Antibody variants against PTS lactose/cellobiose transporter subunit IIA

The target, bacterial PTS lactose/cellobiose transporter subunit IIA: MFADEELVMELLVNAGQARSDAMEAIRCAGQKDWQGATQLMASSESACLQAHKIQTALISQDEGCGKIKVNLILIHAQDHLMNAILCQDLAREIISLRKELHA

The starting Fv, with heavy (HC) and light (LC) chains each numbered sequentially: VH: QVQLQQSGAEVKKPGESLKISCKGSGYLSSKFRRGWVRQMPGKGLEWMGIISPGNSVSRYSPSFQGQVTISADKSISTAYMQWSSLKASDTAMYYCARVGYVFDEFGGLYPPHALDIWGQGTMVTVSS VL: DIQMTQSPSTLSASVGDRVTITCRASQSIDDELAWYQQKPGKAPKLLIYQASNLLSGVPSRFSGSESGTEFTLTISSLQPDDFATYYCQQNYYSSRTFGQGTKLEIK

A model of the two together, with the target as the first chain:
Amino acid sequence: MFADEELVMELLVNAGQARSDAMEAIRCAGQKDWQGATQLMASSESACLQAHKIQTALISQDEGCGKIKVNLILIHAQDHLMNAILCQDLAREIISLRKELHA
Amino acid sequence: QVQLQQSGAEVKKPGESLKISCKGSGYLSSKFRRGWVRQMPGKGLEWMGIISPGNSVSRYSPSFQGQVTISADKSISTAYMQWSSLKASDTAMYYCARVGYVFDEFGGLYPPHALDIWGQGTMVTVSS
Amino acid sequence: DIQMTQSPSTLSASVGDRVTITCRASQSIDDELAWYQQKPGKAPKLLIYQASNLLSGVPSRFSGSESGTEFTLTISSLQPDDFATYYCQQNYYSSRTFGQGTKLEIK
Repeated sequence: MFADEELVMELLVNAGQARSDAMEAIRCAGQKDWQGATQLMASSESACLQAHKIQTALISQDEGCGKIKVNLILIHAQDHLMNAILCQDLAREIISLRKELHA
Repeated sequence: QVQLQQSGAEVKKPGESLKISCKGSGYLSSKFRRGWVRQMPGKGLEWMGIISPGNSVSRYSPSFQGQVTISADKSISTAYMQWSSLKASDTAMYYCARVGYVFDEFGGLYPPHALDIWGQGTMVTVSS
Repeated sequence: DIQMTQSPSTLSASVGDRVTITCRASQSIDDELAWYQQKPGKAPKLLIYQASNLLSGVPSRFSGSESGTEFTLTISSLQPDDFATYYCQQNYYSSRTFGQGTKLEIK
């Protein structure tokens, strides 16, 4: 069976929120708004946590034996989640660099 | 169909508390972020802040930080705005709206931070 | 803080006219600008997001464009239903600043 469409869409929503908040945190750091940057990175991490809960639910439904059929939209959702995680890692580095420049 | 239903109009006196609500219905309504916009009588739109119902994380416009509390109850897809002590200058229309999402050219779904679905508004009047 | 300045404040035009409303950002906001329409006594409606993307269901006579920090909403052939106040909003910074509005009056 295929993954529930609503879960896949929720995965995409949370991945998008995580990426968007990380990018906005970089912008806050550019304006020396360090508290804003910290709050946005925390919000990004929370969206990523929600996405991981969805992945855990899908893994449970699959039972390790392929009960969940993979389609292109599910693969695409995972790609966007991975991109969001990379964006978070880079955002943390960019924020740290901006703090050093203004120290 | 996705809809936002706001609580009814309020007439209050200065110093009173107030909590107004914004209930979402429809597809994934509890997962999308809610924003609040103030419109004083005869004036333009003012951004107040945003909340993510899933984790109740709120973020305020600097002009409104410390003046109101934005909260949510994700189990009923409802966002709230609350004043501990109303002032006459709080007299305004208060809109709640959903932060929209769009597919980009690569199939990513992100919020453009535009407000694509609006509630009907809650008129708050504060007078002696 | 970022300022969003709309011009004109009020615009009078006839049915069939081409009208242009501008919004200028005090600093770069990339393409992160939205346009809203608000009729008296009603909630605003989103028309355009990311400067030039028309929301599904909005009439094709509406269009948006950008040049640097100047953003333009154009109505190619004004209709009676287009009487409203129009607001821009920047979505690049967390202050999410609205312009002061442009009232479009139909002669």

All structures and outcomes here come from comparing computed interfaces, not from measurements.

In the starting design, HC Gly107 grazes target Leu12 and His76, while LC Tyr92 rests against target Arg27 and hydrogen-bonds to it through its backbone. After HC Gly107→Ser + LC Tyr92→Gly, how well does this variant bind?

Result: Probably far less well. No reliable bound structure emerges. Losing the ring beside Arg27 may contribute, but the swaps cannot be separated.

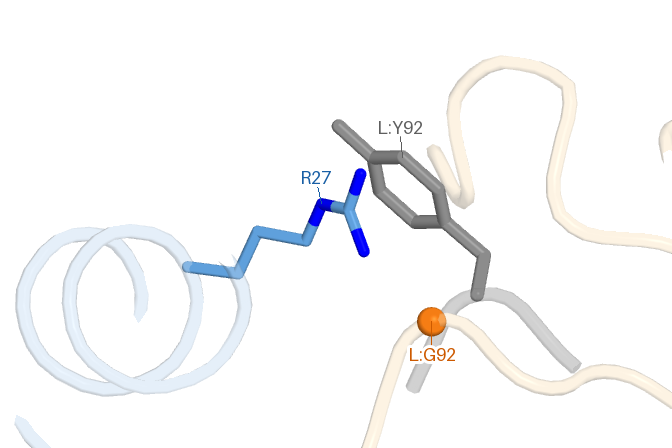
LC Tyr92→Gly near target Arg27, with the old side chain gray, the new orange and target residues blue. Each close-up shows one of several predicted models, with close polar atoms joined by dashes; the discussion ignores those that don't recur across predictions.

HC Tyr101 contacts target Val13 and hydrogen-bonds to Gln17, HC Gly107 skims target His76, and the LC Ser94 backbone bonds to target Glu24. Does HC Tyr101→Met + HC Gly107→Asp + LC Ser94→Thr improve or worsen binding?

Result: It improves predicted binding and becomes the parent. HC Met101 keeps Val13, HC Asp107 brushes target His76 and His80, and LC Thr94 leans on Glu24, which gains a hydrogen bond from HC His113. Flexible, nonpolar methionine plausibly suits Val13, though no swap earns sole credit.

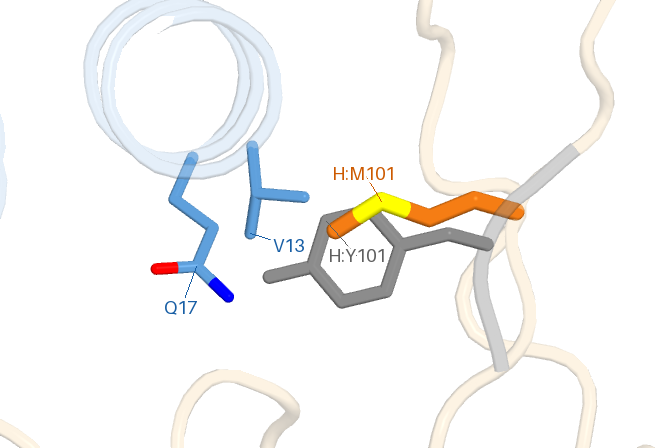
HC Tyr101→Met with target Val13 and Gln17.

HC Phe103 covers target Met9 and Leu12, HC Glu105 just reaches target His76, and LC Tyr92 holds target Arg27. Say whether HC Phe103→Trp + HC Glu105→Tyr + LC Tyr92→Pro hurts or helps.

Result: It hurts predicted binding badly. HC Trp103 shifts to target Leu12, Ile73 and His76, HC Tyr105 finds no lasting partner, and LC Pro92 loses the Arg27 bond. Target Glu24 loses its bonds to HC His113 and LC Arg96, suggesting that proline distorts CDR-L3 or the larger rings displace the binder.

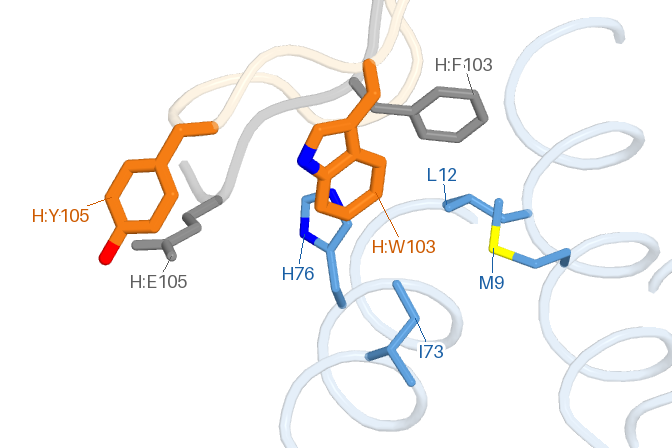
HC Phe103→Trp + HC Glu105→Tyr with target Met9, Leu12, Ile73 and His76.

HC Arg33 and LC Arg96 form salt bridges with target Asp21 and Glu24 respectively; HC Asp104 has no consistent partner. Does HC Arg33→Asn + HC Asp104→His + LC Arg96→Asn bind more tightly or more loosely than the parent?

Result: Much more loosely, by prediction, with no dependable placement. Short, neutral asparagines probably leave both acids uncompensated.

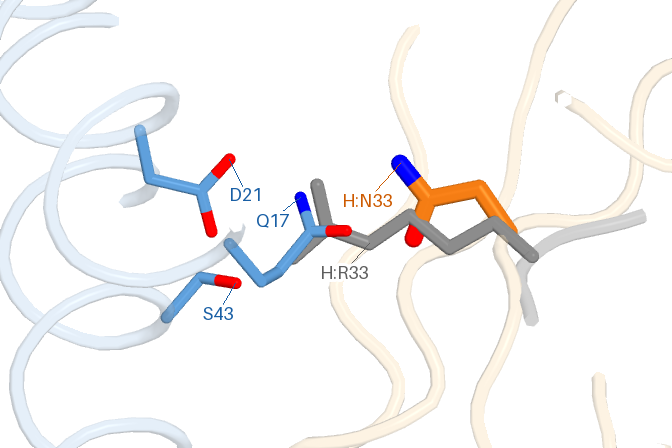
HC Arg33→Asn with target Gln17, Asp21 and Ser43.

HC Leu28 lies against target Glu6 and Met9, and HC Asp107 lightly meets target His76 and His80. What is the binding outcome of HC Leu28→Tyr + HC Asp107→Asn?

Result: A predicted reduction. HC Tyr28 adds a hydrogen bond to the target Glu5 backbone, and HC Asn107 one to target Arg19. However, HC Tyr27 and HC Phe103 leave Met9, and HC His113 releases target Glu24. The bulkier ring may crowd its neighbors.

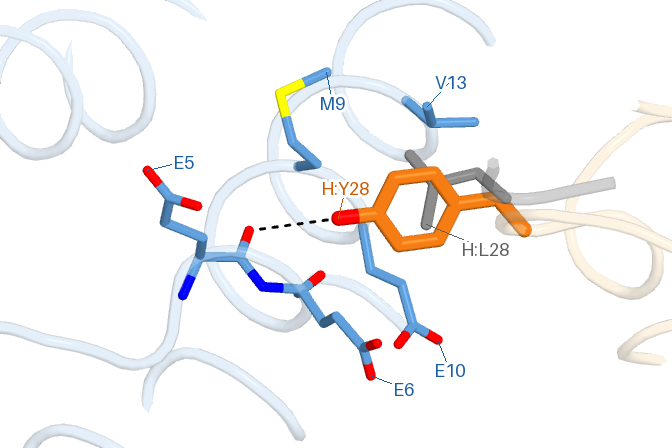
HC Leu28→Tyr with target Glu5, Glu6, Met9, Glu10 and Val13.

HC Arg59 lies along target Leu40, HC Phe106 grazes target His76, and HC Leu109 covers target Leu12 and Val13. After HC Arg59→Ser + HC Phe106→Leu + HC Leu109→Thr, how well does the variant bind?

Result: Probably far worse, and its position is uncertain. Every swap shrinks a side chain, likely sacrificing nonpolar contact.

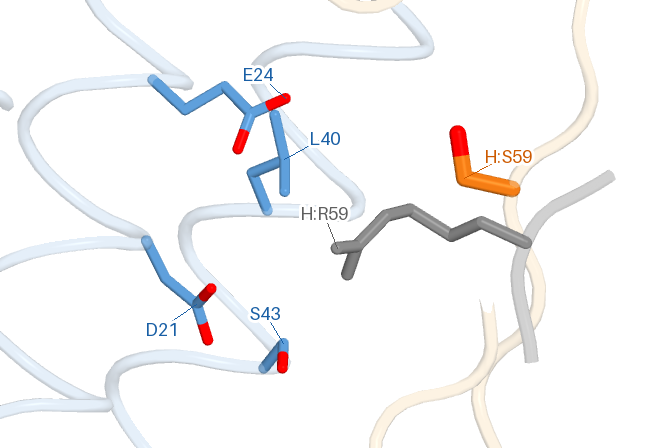
HC Arg59→Ser with target Asp21, Glu24, Leu40 and Ser43.

HC Phe106 and HC Asp107 only brush target His76, the latter also His80. Does HC Phe106→Trp + HC Asp107→Gly improve or worsen binding?

Result: It improves predicted binding, giving a new parent. Both new residues bond to His76 through their backbones. HC Gly108 and HC Tyr110 bond to His80, although HC His113 loses target Glu24. Restoring glycine may let CDR-H3 settle against the histidines; tryptophan's share is unclear.

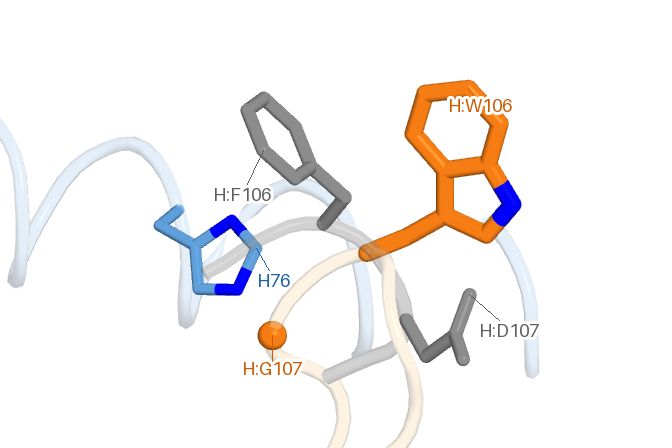
HC Asp107→Gly + HC Phe106→Trp with target His76.

HC Asn55 hydrogen-bonds to target Ser46, and HC Pro111 sits against target Ser20. Say whether HC Asn55→Asp + HC Pro111→Ile hurts or helps.

Result: It is predicted to hurt. HC Asp55 loses the bond, and HC Ile111 moves to target Gly16 and Gln17. HC Met101 leaves Gln17, and HC Tyr110 leaves target Gly16 and Arg19, suggesting that proline's rigidity organizes this loop.

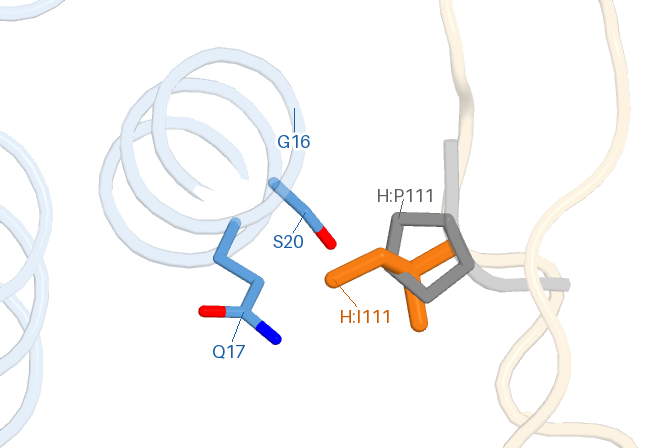
HC Pro111→Ile with target Gly16, Gln17 and Ser20.

HC Leu109 spans target Leu12 and Val13, LC Tyr93 meets target Gln31, and LC Arg96 pairs with target Glu24. Does HC Leu109→Val + LC Tyr93→Leu + LC Arg96→Lys bind more tightly or more loosely?

Result: The prediction is far looser binding. Both LC positions keep their partners, but HC Val109 reaches only Leu12, and HC Met101 loses target Gln17. Valine may be too short, though these changes hardly explain so large a drop.

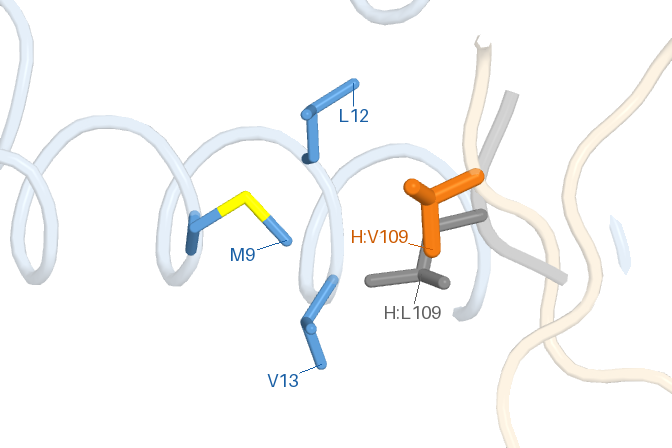
HC Leu109→Val with target Met9, Leu12 and Val13.

HC Arg59 contacts target Leu40 and bonds to Ser43, while LC Arg96 neutralizes target Glu24. What is the binding outcome of HC Arg59→Thr + LC Arg96→Asn?

Result: A large predicted reduction. HC Thr59 merely skims target Gln39, LC Asn96 has no stable contact, and LC Tyr92 loses its bond to target Arg27. Both replacements seem to lack the reach, and asparagine the charge.

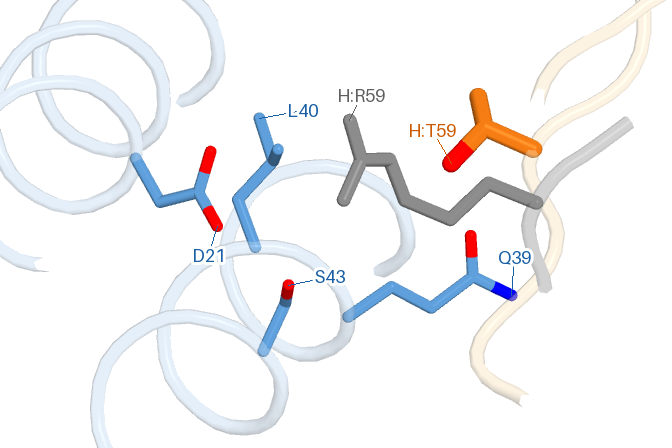
HC Arg59→Thr with target Asp21, Gln39, Leu40 and Ser43.

HC Lys31 forms a salt bridge with target Glu10 and a backbone bond to Gln17; the HC Gly108 backbone bonds to target His80. After HC Lys31→Val + HC Gly108→Tyr, how well does the variant bind?

Result: Probably better, and it becomes the parent. HC Val31 nestles against target Glu10 and Val13, and HC Tyr108 against His80. Added side-chain packing apparently outweighs the lost polar bonds, though either swap could be responsible.

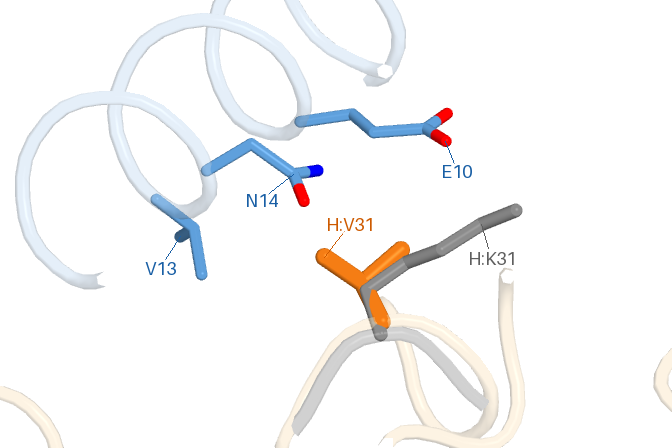
HC Lys31→Val with target Glu10, Val13 and Asn14.

HC Asn55 bonds to the target Ser46 backbone and contacts Gln50; LC Thr94 grazes target Glu24, Cys28 and Leu40. Does HC Asn55→Asp + LC Thr94→Ser improve or worsen binding?

Result: Neither; the prediction looks neutral, so the parent stays. HC Asp55 still engages Ser46 and Gln50, and LC Ser94 remains peripheral. Similar shapes probably make both swaps tolerable.

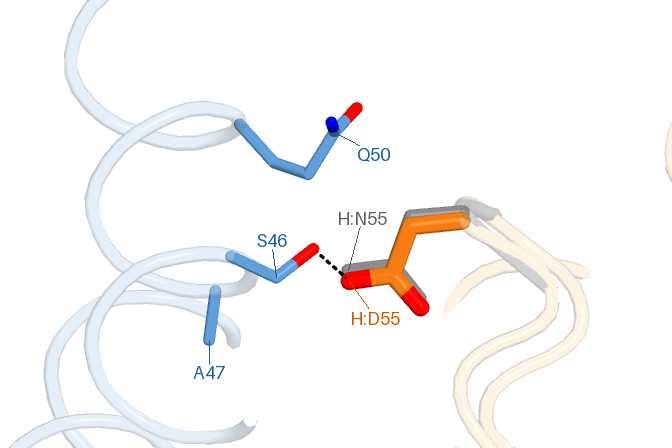
HC Asn55→Asp with target Ser46, Ala47 and Gln50.

HC Val31 touches target Glu10 and Val13, and HC Arg59 touches target Leu40. Say whether HC Val31→Pro + HC Arg59→Pro hurts or helps.

Result: It hurts predicted binding. HC Pro31 loses Val13, HC Pro59 only brushes target Gln39, and HC Tyr27 loses its bond to target Glu5. The prolines may both shorten reach and strain the backbone.

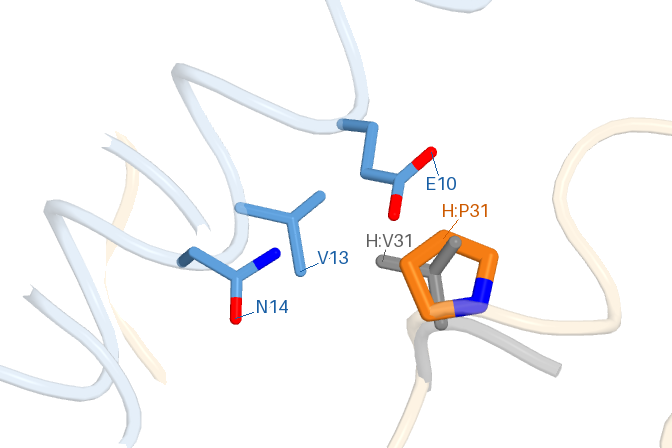
HC Val31→Pro with target Glu10, Val13 and Asn14.

HC Phe32 scarcely reaches target Gln17, and LC Tyr92 both contacts and bonds to target Arg27. Does HC Phe32→Leu + LC Tyr92→Ser bind more tightly or more loosely?

Result: More loosely, as modelled, even though HC Leu32 gains target Val13 and HC Arg59 a salt bridge with target Asp21. LC Ser92 keeps the backbone bond without the packing, suggesting that the ring itself matters.

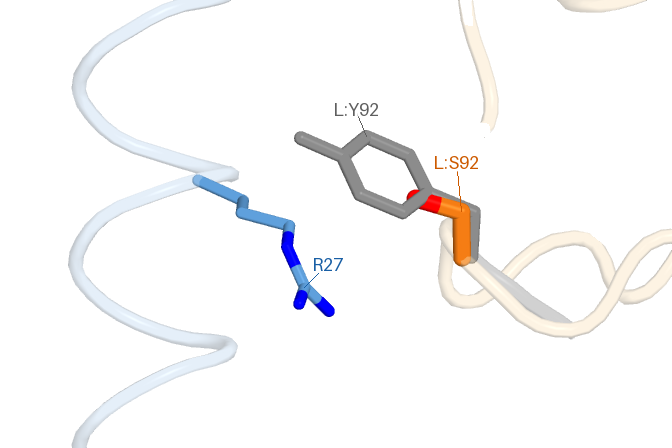
LC Tyr92→Ser with target Arg27.

HC Arg33 lies on target Gln17 and pairs with Asp21, while HC Asn55 engages target Ser46 and Gln50. What is the binding outcome of HC Arg33→Pro + HC Asn55→Asp?

Result: A steep predicted reduction. HC Pro33 loses the salt bridge, while HC Asp55 still bonds to Ser46. Since this parent tolerated that aspartate in an earlier pair, replacing the arginine is the likelier cause.

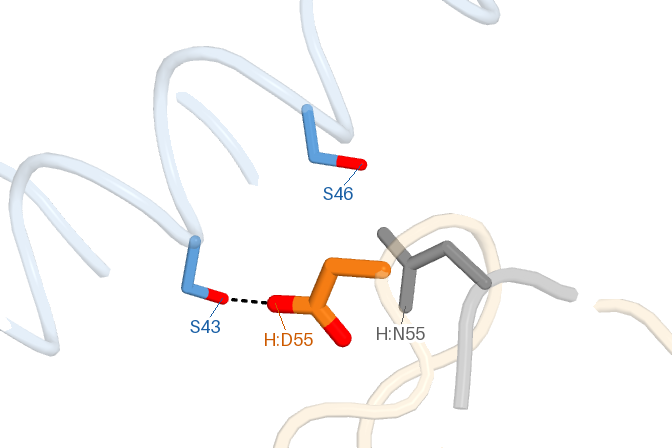
HC Asn55→Asp with target Ser43 and Ser46, the old binder overlaid on the new pose.

The best design carries HC Lys31→Val + HC Tyr101→Met + HC Phe106→Trp + HC Gly108→Tyr + LC Ser94→Thr and is predicted to bind far better than the start: VH: QVQLQQSGAEVKKPGESLKISCKGSGYLSSVFRRGWVRQMPGKGLEWMGIISPGNSVSRYSPSFQGQVTISADKSISTAYMQWSSLKASDTAMYYCARVGMVFDEWGYLYPPHALDIWGQGTMVTVSS VL: DIQMTQSPSTLSASVGDRVTITCRASQSIDDELAWYQQKPGKAPKLLIYQASNLLSGVPSRFSGSESGTEFTLTISSLQPDDFATYYCQQNYYTSRTFGQGTKLEIK

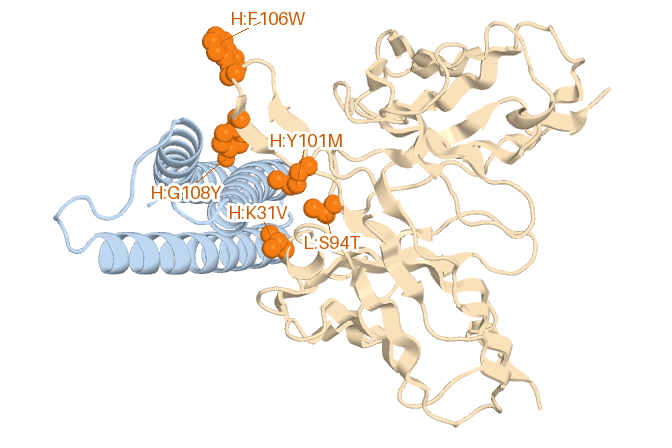
The final complex, with the target pale blue, the binder pale orange and changed side chains as orange spheres.

On this helical surface, the predictions favor long, positive side chains at HC 33 and LC 96, facing target Asp21 and Glu24. They favor nonpolar cover for target Met9, Leu12 and Val13 from HC Leu28, Val31, Met101 and Leu109. Rings suit LC 92 against target Arg27 and HC 108 against target His80. HC Gly107 offers its backbone to target His76, HC Pro111 fits target Ser20, and HC Arg59 reaches target Leu40.

Because the swaps come in groups, these assignments are inferences. The predictions argue against shortening the arginines or HC Leu109, removing the LC Tyr92 ring, replacing HC Pro111 or introducing prolines at contact positions. Conservative swaps at HC 55 and LC 94 appear tolerable.